Mutating a minibinder against an acyl carrier protein

The target was an acyl carrier protein from Actinomycetes.

Target sequence: MAVEVSADQVRDAVKAYLGRFLDDMDGMEDVDLISGGLLDSLVAVQLIDFIQNRFGVTVDDEDLEIANFDSVNRVVAFVERKRGRA

Starting binder sequence: MSEEERRRIVFERFVEGSRKFIEAVDSGEASEEELEKMADEIERYFEELDDLDDSYFSDFLEMFKEIREKENFSLLRFLLEIFLIGVENQQ

All structures and binding outcomes described here are computed predictions, not measurements.

1. The first candidate had tryptophan in place of Ile85, on the binder's fourth helix. Predicted affinity fell. Isoleucine had only grazed the target's Ile34, Ser35 and Ile66. Tryptophan rested against Ser35 and hydrogen-bonded to its backbone, but binder Ile82 lost contact with target Ala44. The bulky ring may have disturbed neighboring packing that was worth more than the new bond. The starting sequence remained the working design.

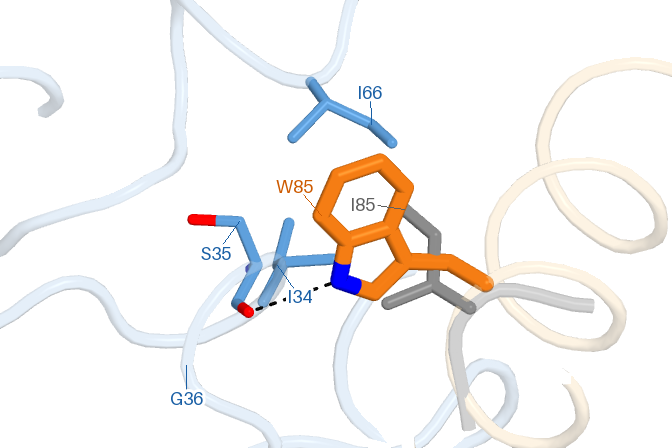
Tryptophan (orange) in place of binder Ile85 (gray), with target Ile34, Ser35, Gly36 and Ile66 in blue. Throughout, dashed lines are the polar contacts of just the one model drawn; the description keeps to bonds found in a majority of the models.

2. With methionine in place of Leu75, also on the fourth helix, the binder was expected to bind about as avidly as the working design. Methionine preserved leucine's packing against the target's Val45 and Leu64 and also reached Ile48. Either nonpolar side chain apparently suited this hydrophobic patch, and the extra reach brought no evident gain. Leucine was retained.

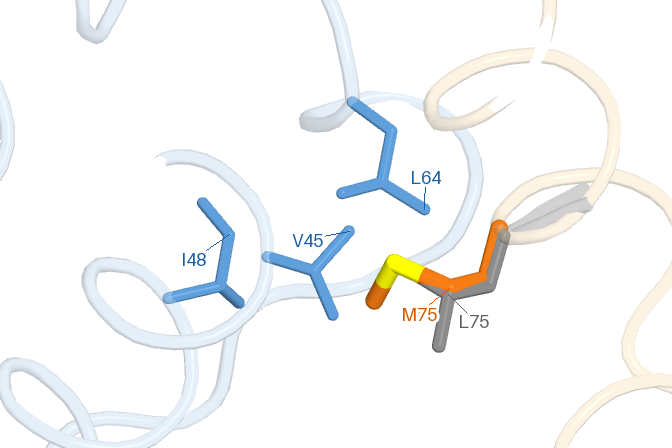
Methionine in place of binder Leu75, with target Val45, Ile48 and Leu64.

3. The candidate with valine in place of Ile82, on the fourth helix, bound more favorably in the modelled complex. Although one carbon smaller, valine kept the same target partners: Ile34, Ser41, Ala44 and Ile66. Binder Phe78, a turn away, gained packing against target Val45. The smaller side chain may have let the helix settle more snugly. This candidate became the working design.

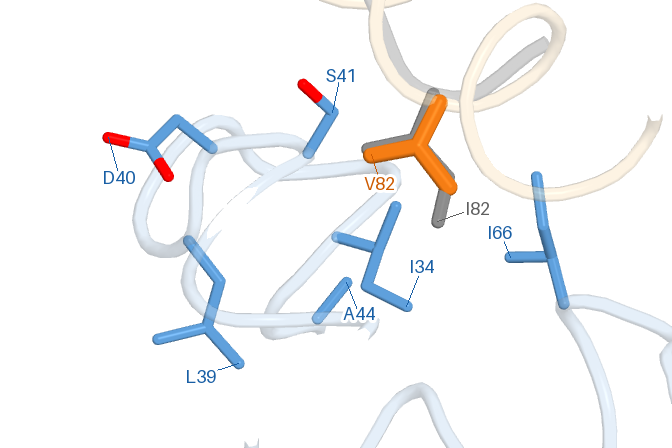
Valine in place of binder Ile82, with target Ile34, Ser41, Ala44 and Ile66.

4. Proline in place of Ile85 had a negative computed effect on binding. The light contacts with the target's Ile34, Ser35 and Ile66 disappeared, and proline made no lasting ones of its own. Proline also lacks the amide hydrogen needed for helical hydrogen bonding, so distortion of the fourth helix may have added to the cost. The mutation was discarded.

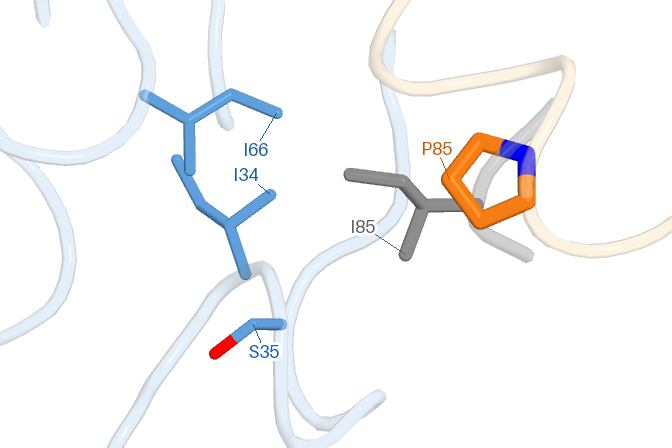
Proline in place of binder Ile85, with target Ile34, Ser35 and Ile66.

5. Leucine in place of Met63, on the third helix, was combined with isoleucine in place of Leu79, on the fourth. In predicted binding, the pair was a step backward. Residue 63 kept target Leu42 but exchanged Val45 for Ser41. Residue 79 gave up its packing on Ser41 and Val45 for a backbone hydrogen bond to Ser41. Binder Leu75 also lost Val45, and binder Tyr56 lost its hold on Ser41 and Leu42. New contacts from the binder's Asp59, Phe60 and Val82 evidently did not compensate. Uncovering Val45 was a plausible cause, though this candidate could not apportion it between the mutations. Neither was kept.

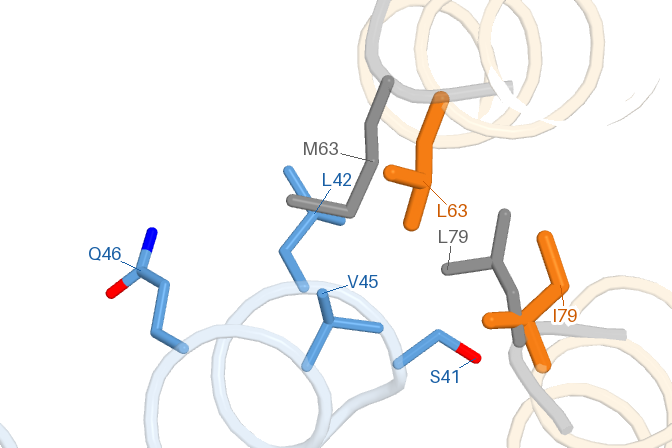
Leucine in place of binder Met63 and isoleucine in place of Leu79, with target Ser41, Leu42 and Val45.

6. With asparagine in place of Val82, predicted affinity dropped sharply. Asparagine still lay against the target's Ile34, Ser41 and Ile66, but no longer against Ala44. Binder Phe78 lost target Val45, while binder Ile85 gained target Ser35. An amide in such largely nonpolar surroundings gives up hydrogen bonds to water with little in return, which probably explains why it fared so much worse than valine or isoleucine. Valine stayed.

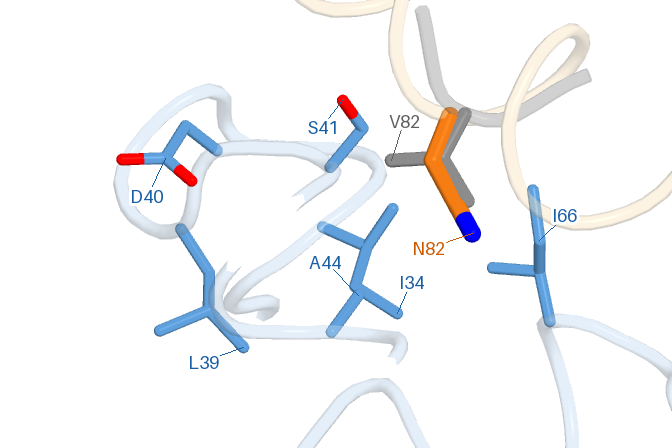
Asparagine in place of binder Val82, with target Ile34, Ser41, Ala44 and Ile66.

7. The next candidate carried leucine in place of Phe78 and valine in place of Phe83, both on the fourth helix. It was expected to bind far less avidly than the working design, and no reliable bound arrangement emerged. Phe78 had nestled among the target's Ala44, Val45, Ile48, Leu64, Ile66 and Phe69, whereas Phe83 had merely brushed Ser41. Loss of the ring from that hydrophobic pocket was the likelier cause, but the two mutations were not separated. Both phenylalanines were retained.

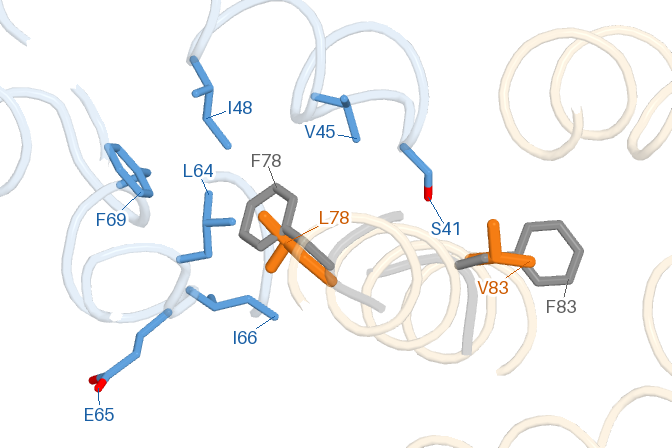
Leucine in place of binder Phe78 and valine in place of Phe83, with target Ser41, Val45, Ile48, Leu64, Ile66 and Phe69.

8. In the modelled complex, the candidate with methionine in place of Leu79 bound about as favorably as the working design. Methionine kept target Val45 but let go of Ser41. Binder Tyr56 lost its contacts with target Asp40, Ser41 and Leu42, while binder Phe60 gained Asp40 and binder Ile85 gained Ile34. These exchanges seemed to balance, with Val45 still covered by a nonpolar side chain. The working design was unchanged.

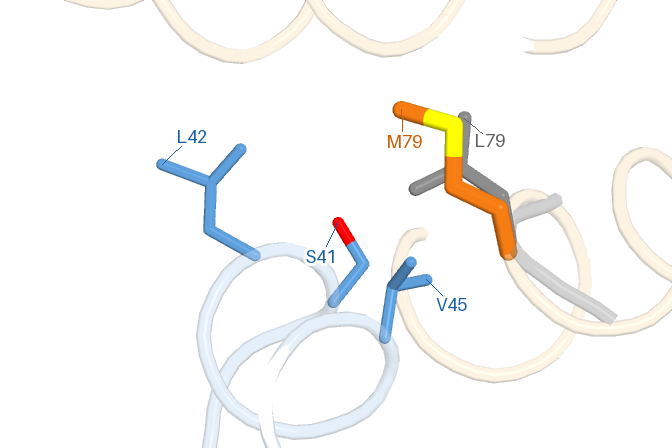
Methionine in place of binder Leu79, with target Ser41, Leu42 and Val45.

9. Alanine in place of Phe46, on the second helix, left computed binding essentially flat. Neither side chain made a persistent contact with the target. Elsewhere, binder Ile85 gained target Ile34 and binder Tyr56 lost target Asp40. Removing a large ring away from the interface could still affect the binder's own stability, which this outcome did not address. The mutation was not adopted.

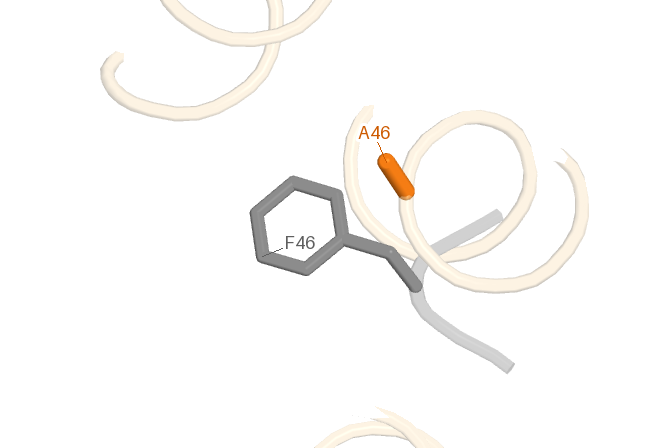
Alanine in place of binder Phe46, with no target residue near enough to show.

10. Valine in place of Ile85 was neither a gain nor a loss in predicted binding. Like isoleucine, it lightly touched the target's Ile34, Ser35 and Ile66. Taken with the tryptophan and proline candidates, this suggested that the position accepted a modest aliphatic side chain, provided it neither crowded its neighbors nor disrupted the helix. Isoleucine remained.

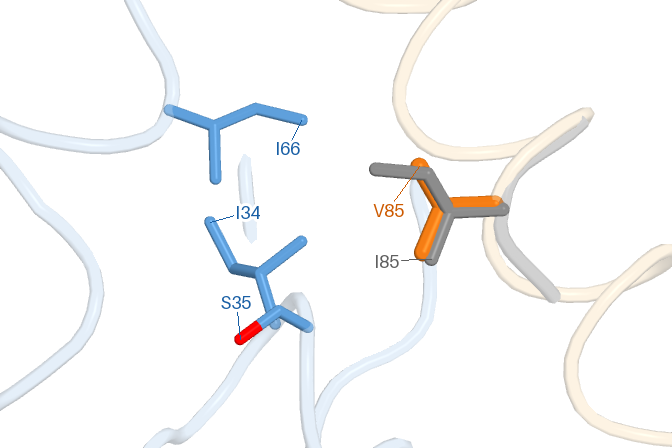
Valine in place of binder Ile85, with target Ile34, Ser35 and Ile66.

11. With isoleucine in place of Leu79, this time alone, predicted affinity was reduced. As in candidate 5, packing on target Ser41 and Val45 gave way to a backbone hydrogen bond to Ser41. Binder Leu75 again lost Val45, and binder Tyr56 lost Ser41 and Leu42, although the binder's Asp59, Phe60 and Met63 found new contacts there. This mutation was thus sufficient for a setback. Isoleucine branches closer to the backbone than leucine or methionine, and that shape probably kept it from covering Val45. It was discarded.

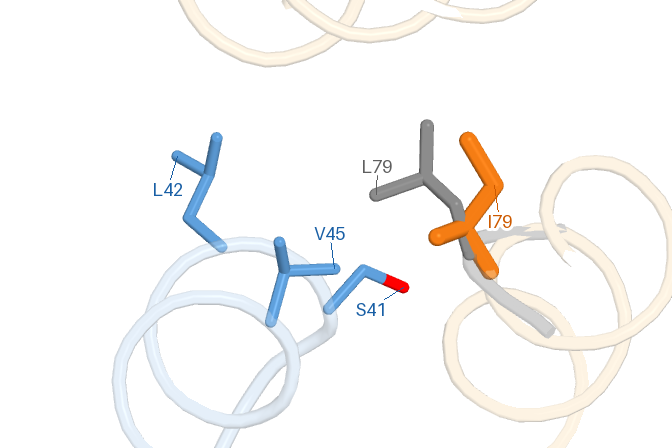
Isoleucine in place of binder Leu79, with target Ser41, Leu42 and Val45.

12. A binder with phenylalanine in place of Leu79 and leucine in place of Asn89, near the end of the fourth helix, was expected to bind more avidly than the working design. Phenylalanine maintained the packing on target Ser41 and Val45. Leu89 replaced a hydrogen bond to the backbone of target Ser35 with glancing contacts from Ile34 through Gly37. Binder Tyr56 released target Asp40, Ser41 and Leu42, while binder Phe60 took up Asp40. The broader ring or the added nonpolar surface at position 89 might have helped, but neither mutation was tested alone. Both entered the working design.

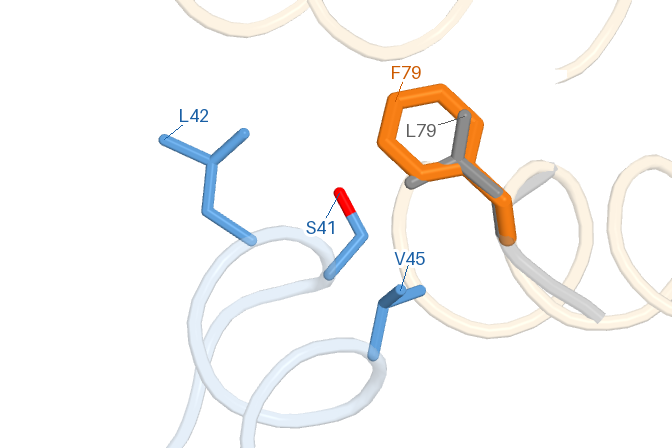
Phenylalanine in place of binder Leu79, with target Ser41, Leu42 and Val45.

13. The candidate with lysine in place of Phe79 bound far less favorably in the modelled complex. Lysine still packed against target Val45 and formed a salt bridge with target Asp49, but it lost Ser41. Contact with Val45 was therefore not enough. A charged group is costly to draw out of water, and the salt bridge apparently could not repay that cost or replace the ring's nonpolar surface. Phenylalanine was retained.

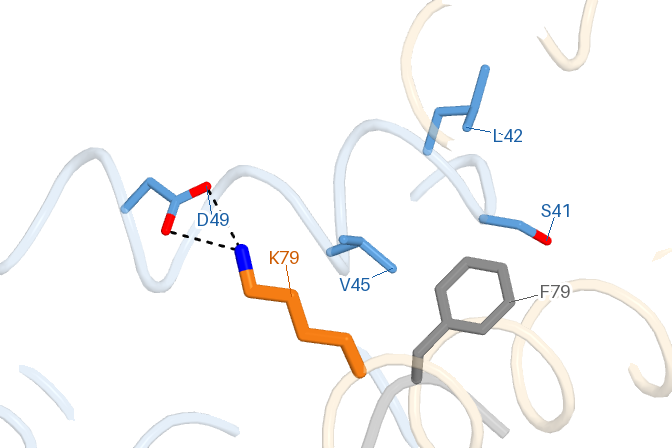
Lysine in place of binder Phe79, with target Ser41, Leu42, Val45 and Asp49.

14. Aspartate in place of Glu16, on the first helix, made no appreciable difference to computed binding. Neither residue held a contact with the target. The mutation shortened a side chain away from the interface while preserving its negative charge, so it probably changed little that the target encountered. It was not carried forward.

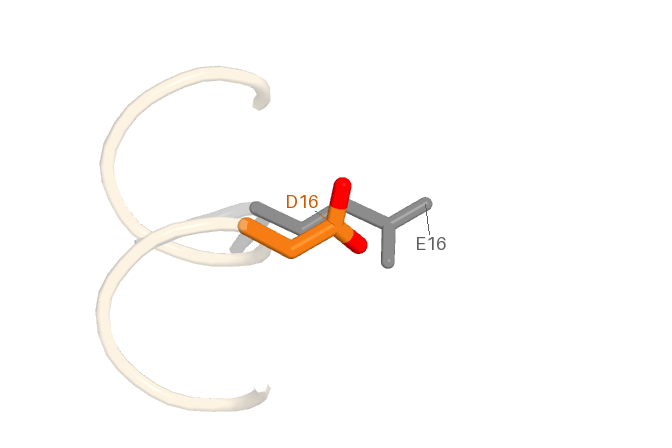
Aspartate in place of binder Glu16, with no target residue within range.

15. Glutamate in place of Leu75 set predicted binding back. Leucine had packed against the target's Val45 and Leu64, whereas glutamate only skimmed them. A new hydrogen bond between binder Asn72 and target Asp61 did not make up the difference. Since methionine had been tolerated here, the likely difficulty was placing a carboxylate against a hydrophobic patch. Leucine stayed.

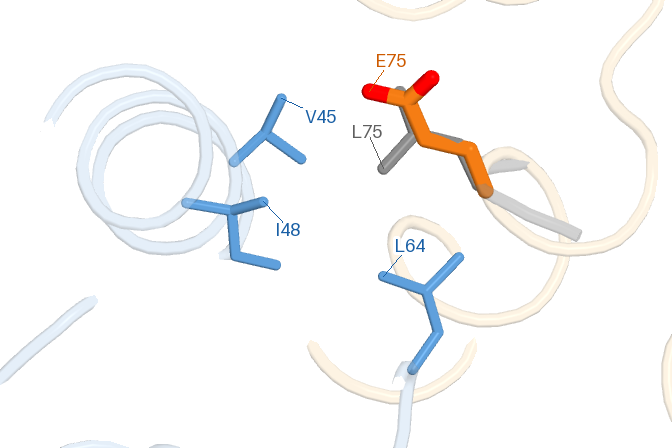
Glutamate in place of binder Leu75, with target Val45, Ile48 and Leu64.

16. With arginine in place of Lys20, on the first helix, and aspartate in place of Ser58, on the third, predicted affinity was about the same. Neither position engaged the target steadily before or after mutation. The first change conserved a positive charge and the second added a negative one, but both were presumably too far from the contact surface to matter. Neither was adopted.

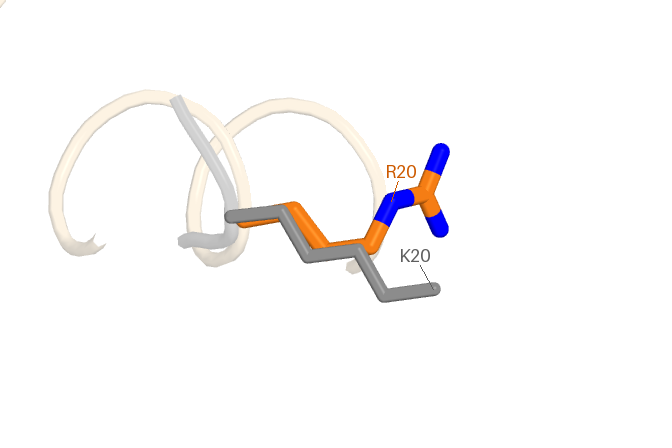
Arginine in place of binder Lys20, with no target residue close enough to appear.

17. The binder with methionine in place of Phe83 was expected to match the working design in binding strength. Both side chains made only a glancing contact with target Ser41, so the ring appeared dispensable. This strengthened the suspicion that the large loss in candidate 7 arose at Phe78, although valine at position 83 was never tested alone. The working design kept Phe83.

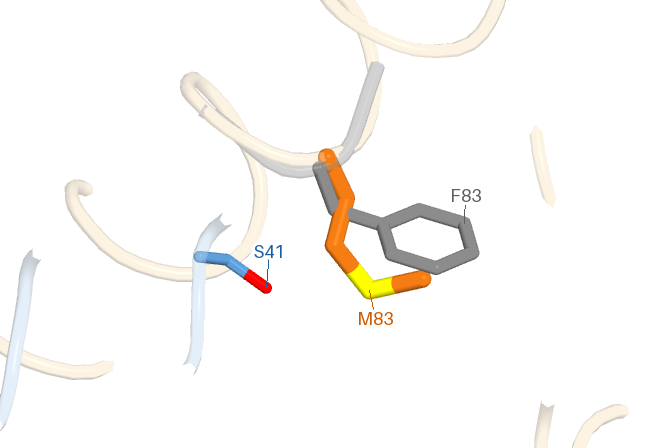
Methionine in place of binder Phe83, with target Ser41.

18. A candidate with tyrosine in place of both Asp59 and Met63, on the third helix, bound less favorably in the modelled complex. Tyr59 grazed target Leu42 as aspartate had, and Tyr63 packed against Leu42 and Val45 as methionine had. Binder Phe78 even gained contact with Val45. The contacts thus did not explain the loss, nor could it be assigned to either mutation. Both were discarded.

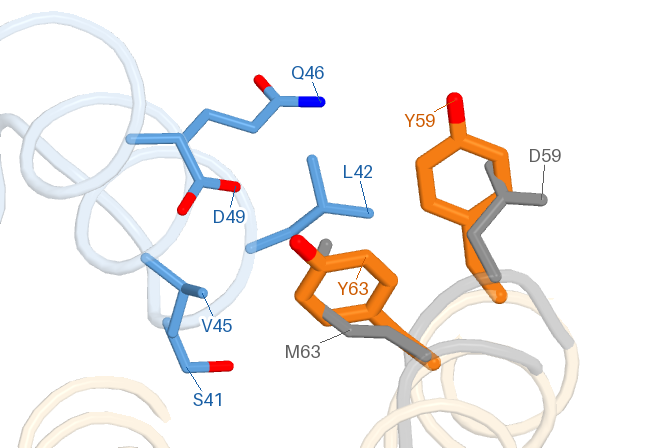
Tyrosines in place of binder Asp59 and Met63, with target Ser41, Leu42, Val45, Gln46 and Asp49.

19. Asparagine in place of Phe60, on the third helix, together with isoleucine in place of Leu75, had a negative computed effect on binding. Phe60 had packed against target Asp40 and Leu42, but asparagine only brushed these and Ser41. Isoleucine preserved the contacts with target Val45 and Leu64. New hydrogen bonds joined binder Ser74 to target Asp61, and binder residues 79 and 83 to target Ser41 through backbone groups. The lost aromatic packing may have outweighed them, though a cost from isoleucine could not be excluded. Neither mutation was kept.

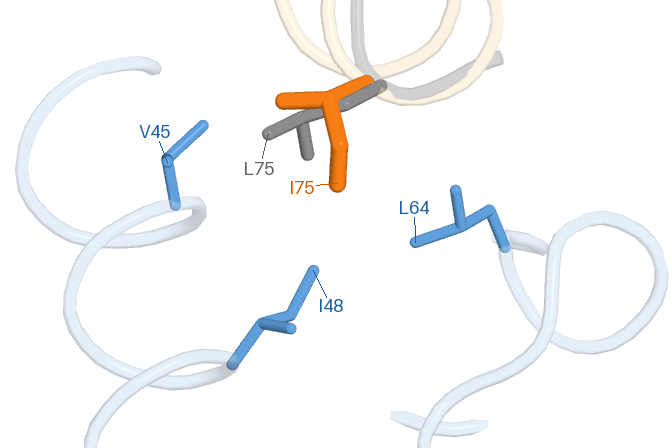
Isoleucine in place of binder Leu75, with target Val45, Ile48 and Leu64.

The best design overall was candidate 12, with valine in place of Ile82, phenylalanine in place of Leu79 and leucine in place of Asn89. It was predicted to bind better than the starting design, and its interface was modelled with confidence.

Final binder sequence: MSEEERRRIVFERFVEGSRKFIEAVDSGEASEEELEKMADEIERYFEELDDLDDSYFSDFLEMFKEIREKENFSLLRFFLEVFLIGVELQQ

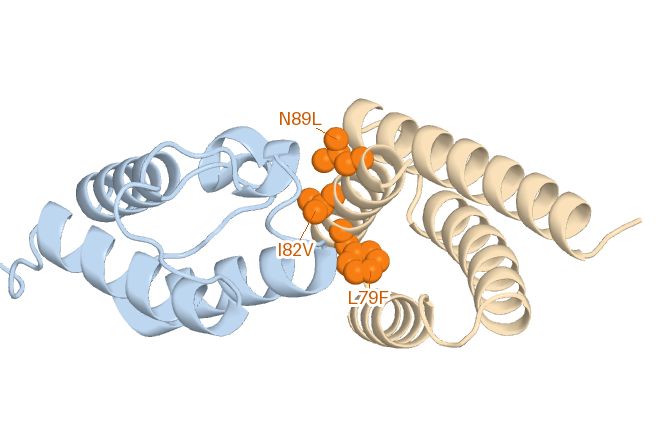
The final complex, with the target in pale blue, the binder in pale orange and the side chains that differ from the start as orange spheres.

For this target, the predictions favored a largely nonpolar face on the binder's fourth helix. At its center, Phe78 occupied the pocket formed by target Ala44, Ile48, Leu64, Ile66 and Phe69. Position 82 called for a compact hydrophobic side chain against target Ile34, Ser41, Ala44 and Ile66, with valine preferred to isoleucine. Position 75 accepted leucine or methionine against target Val45 and Leu64. Position 79 needed a nonpolar side chain able to reach Val45: leucine and methionine were comparable, and phenylalanine, paired with Leu89, gave the best result.

Around this core, binder Phe60 and Met63 covered target Leu42 and its neighbors, while binder Ser74 and Glu81 lay against target Asp61 and Ile66, respectively. Isoleucine or valine sufficed at position 85, and the mutations confined to sites away from the interface changed little.

The predictions disfavored glutamate at 75, lysine or isoleucine at 79, asparagine at 82, and tryptophan or proline at 85. Every candidate that replaced Phe60, Met63 or Phe78 also fared worse, though always with a second mutation present. A new hydrogen bond or salt bridge was generally not predicted to repay the loss of well-fitted hydrophobic packing.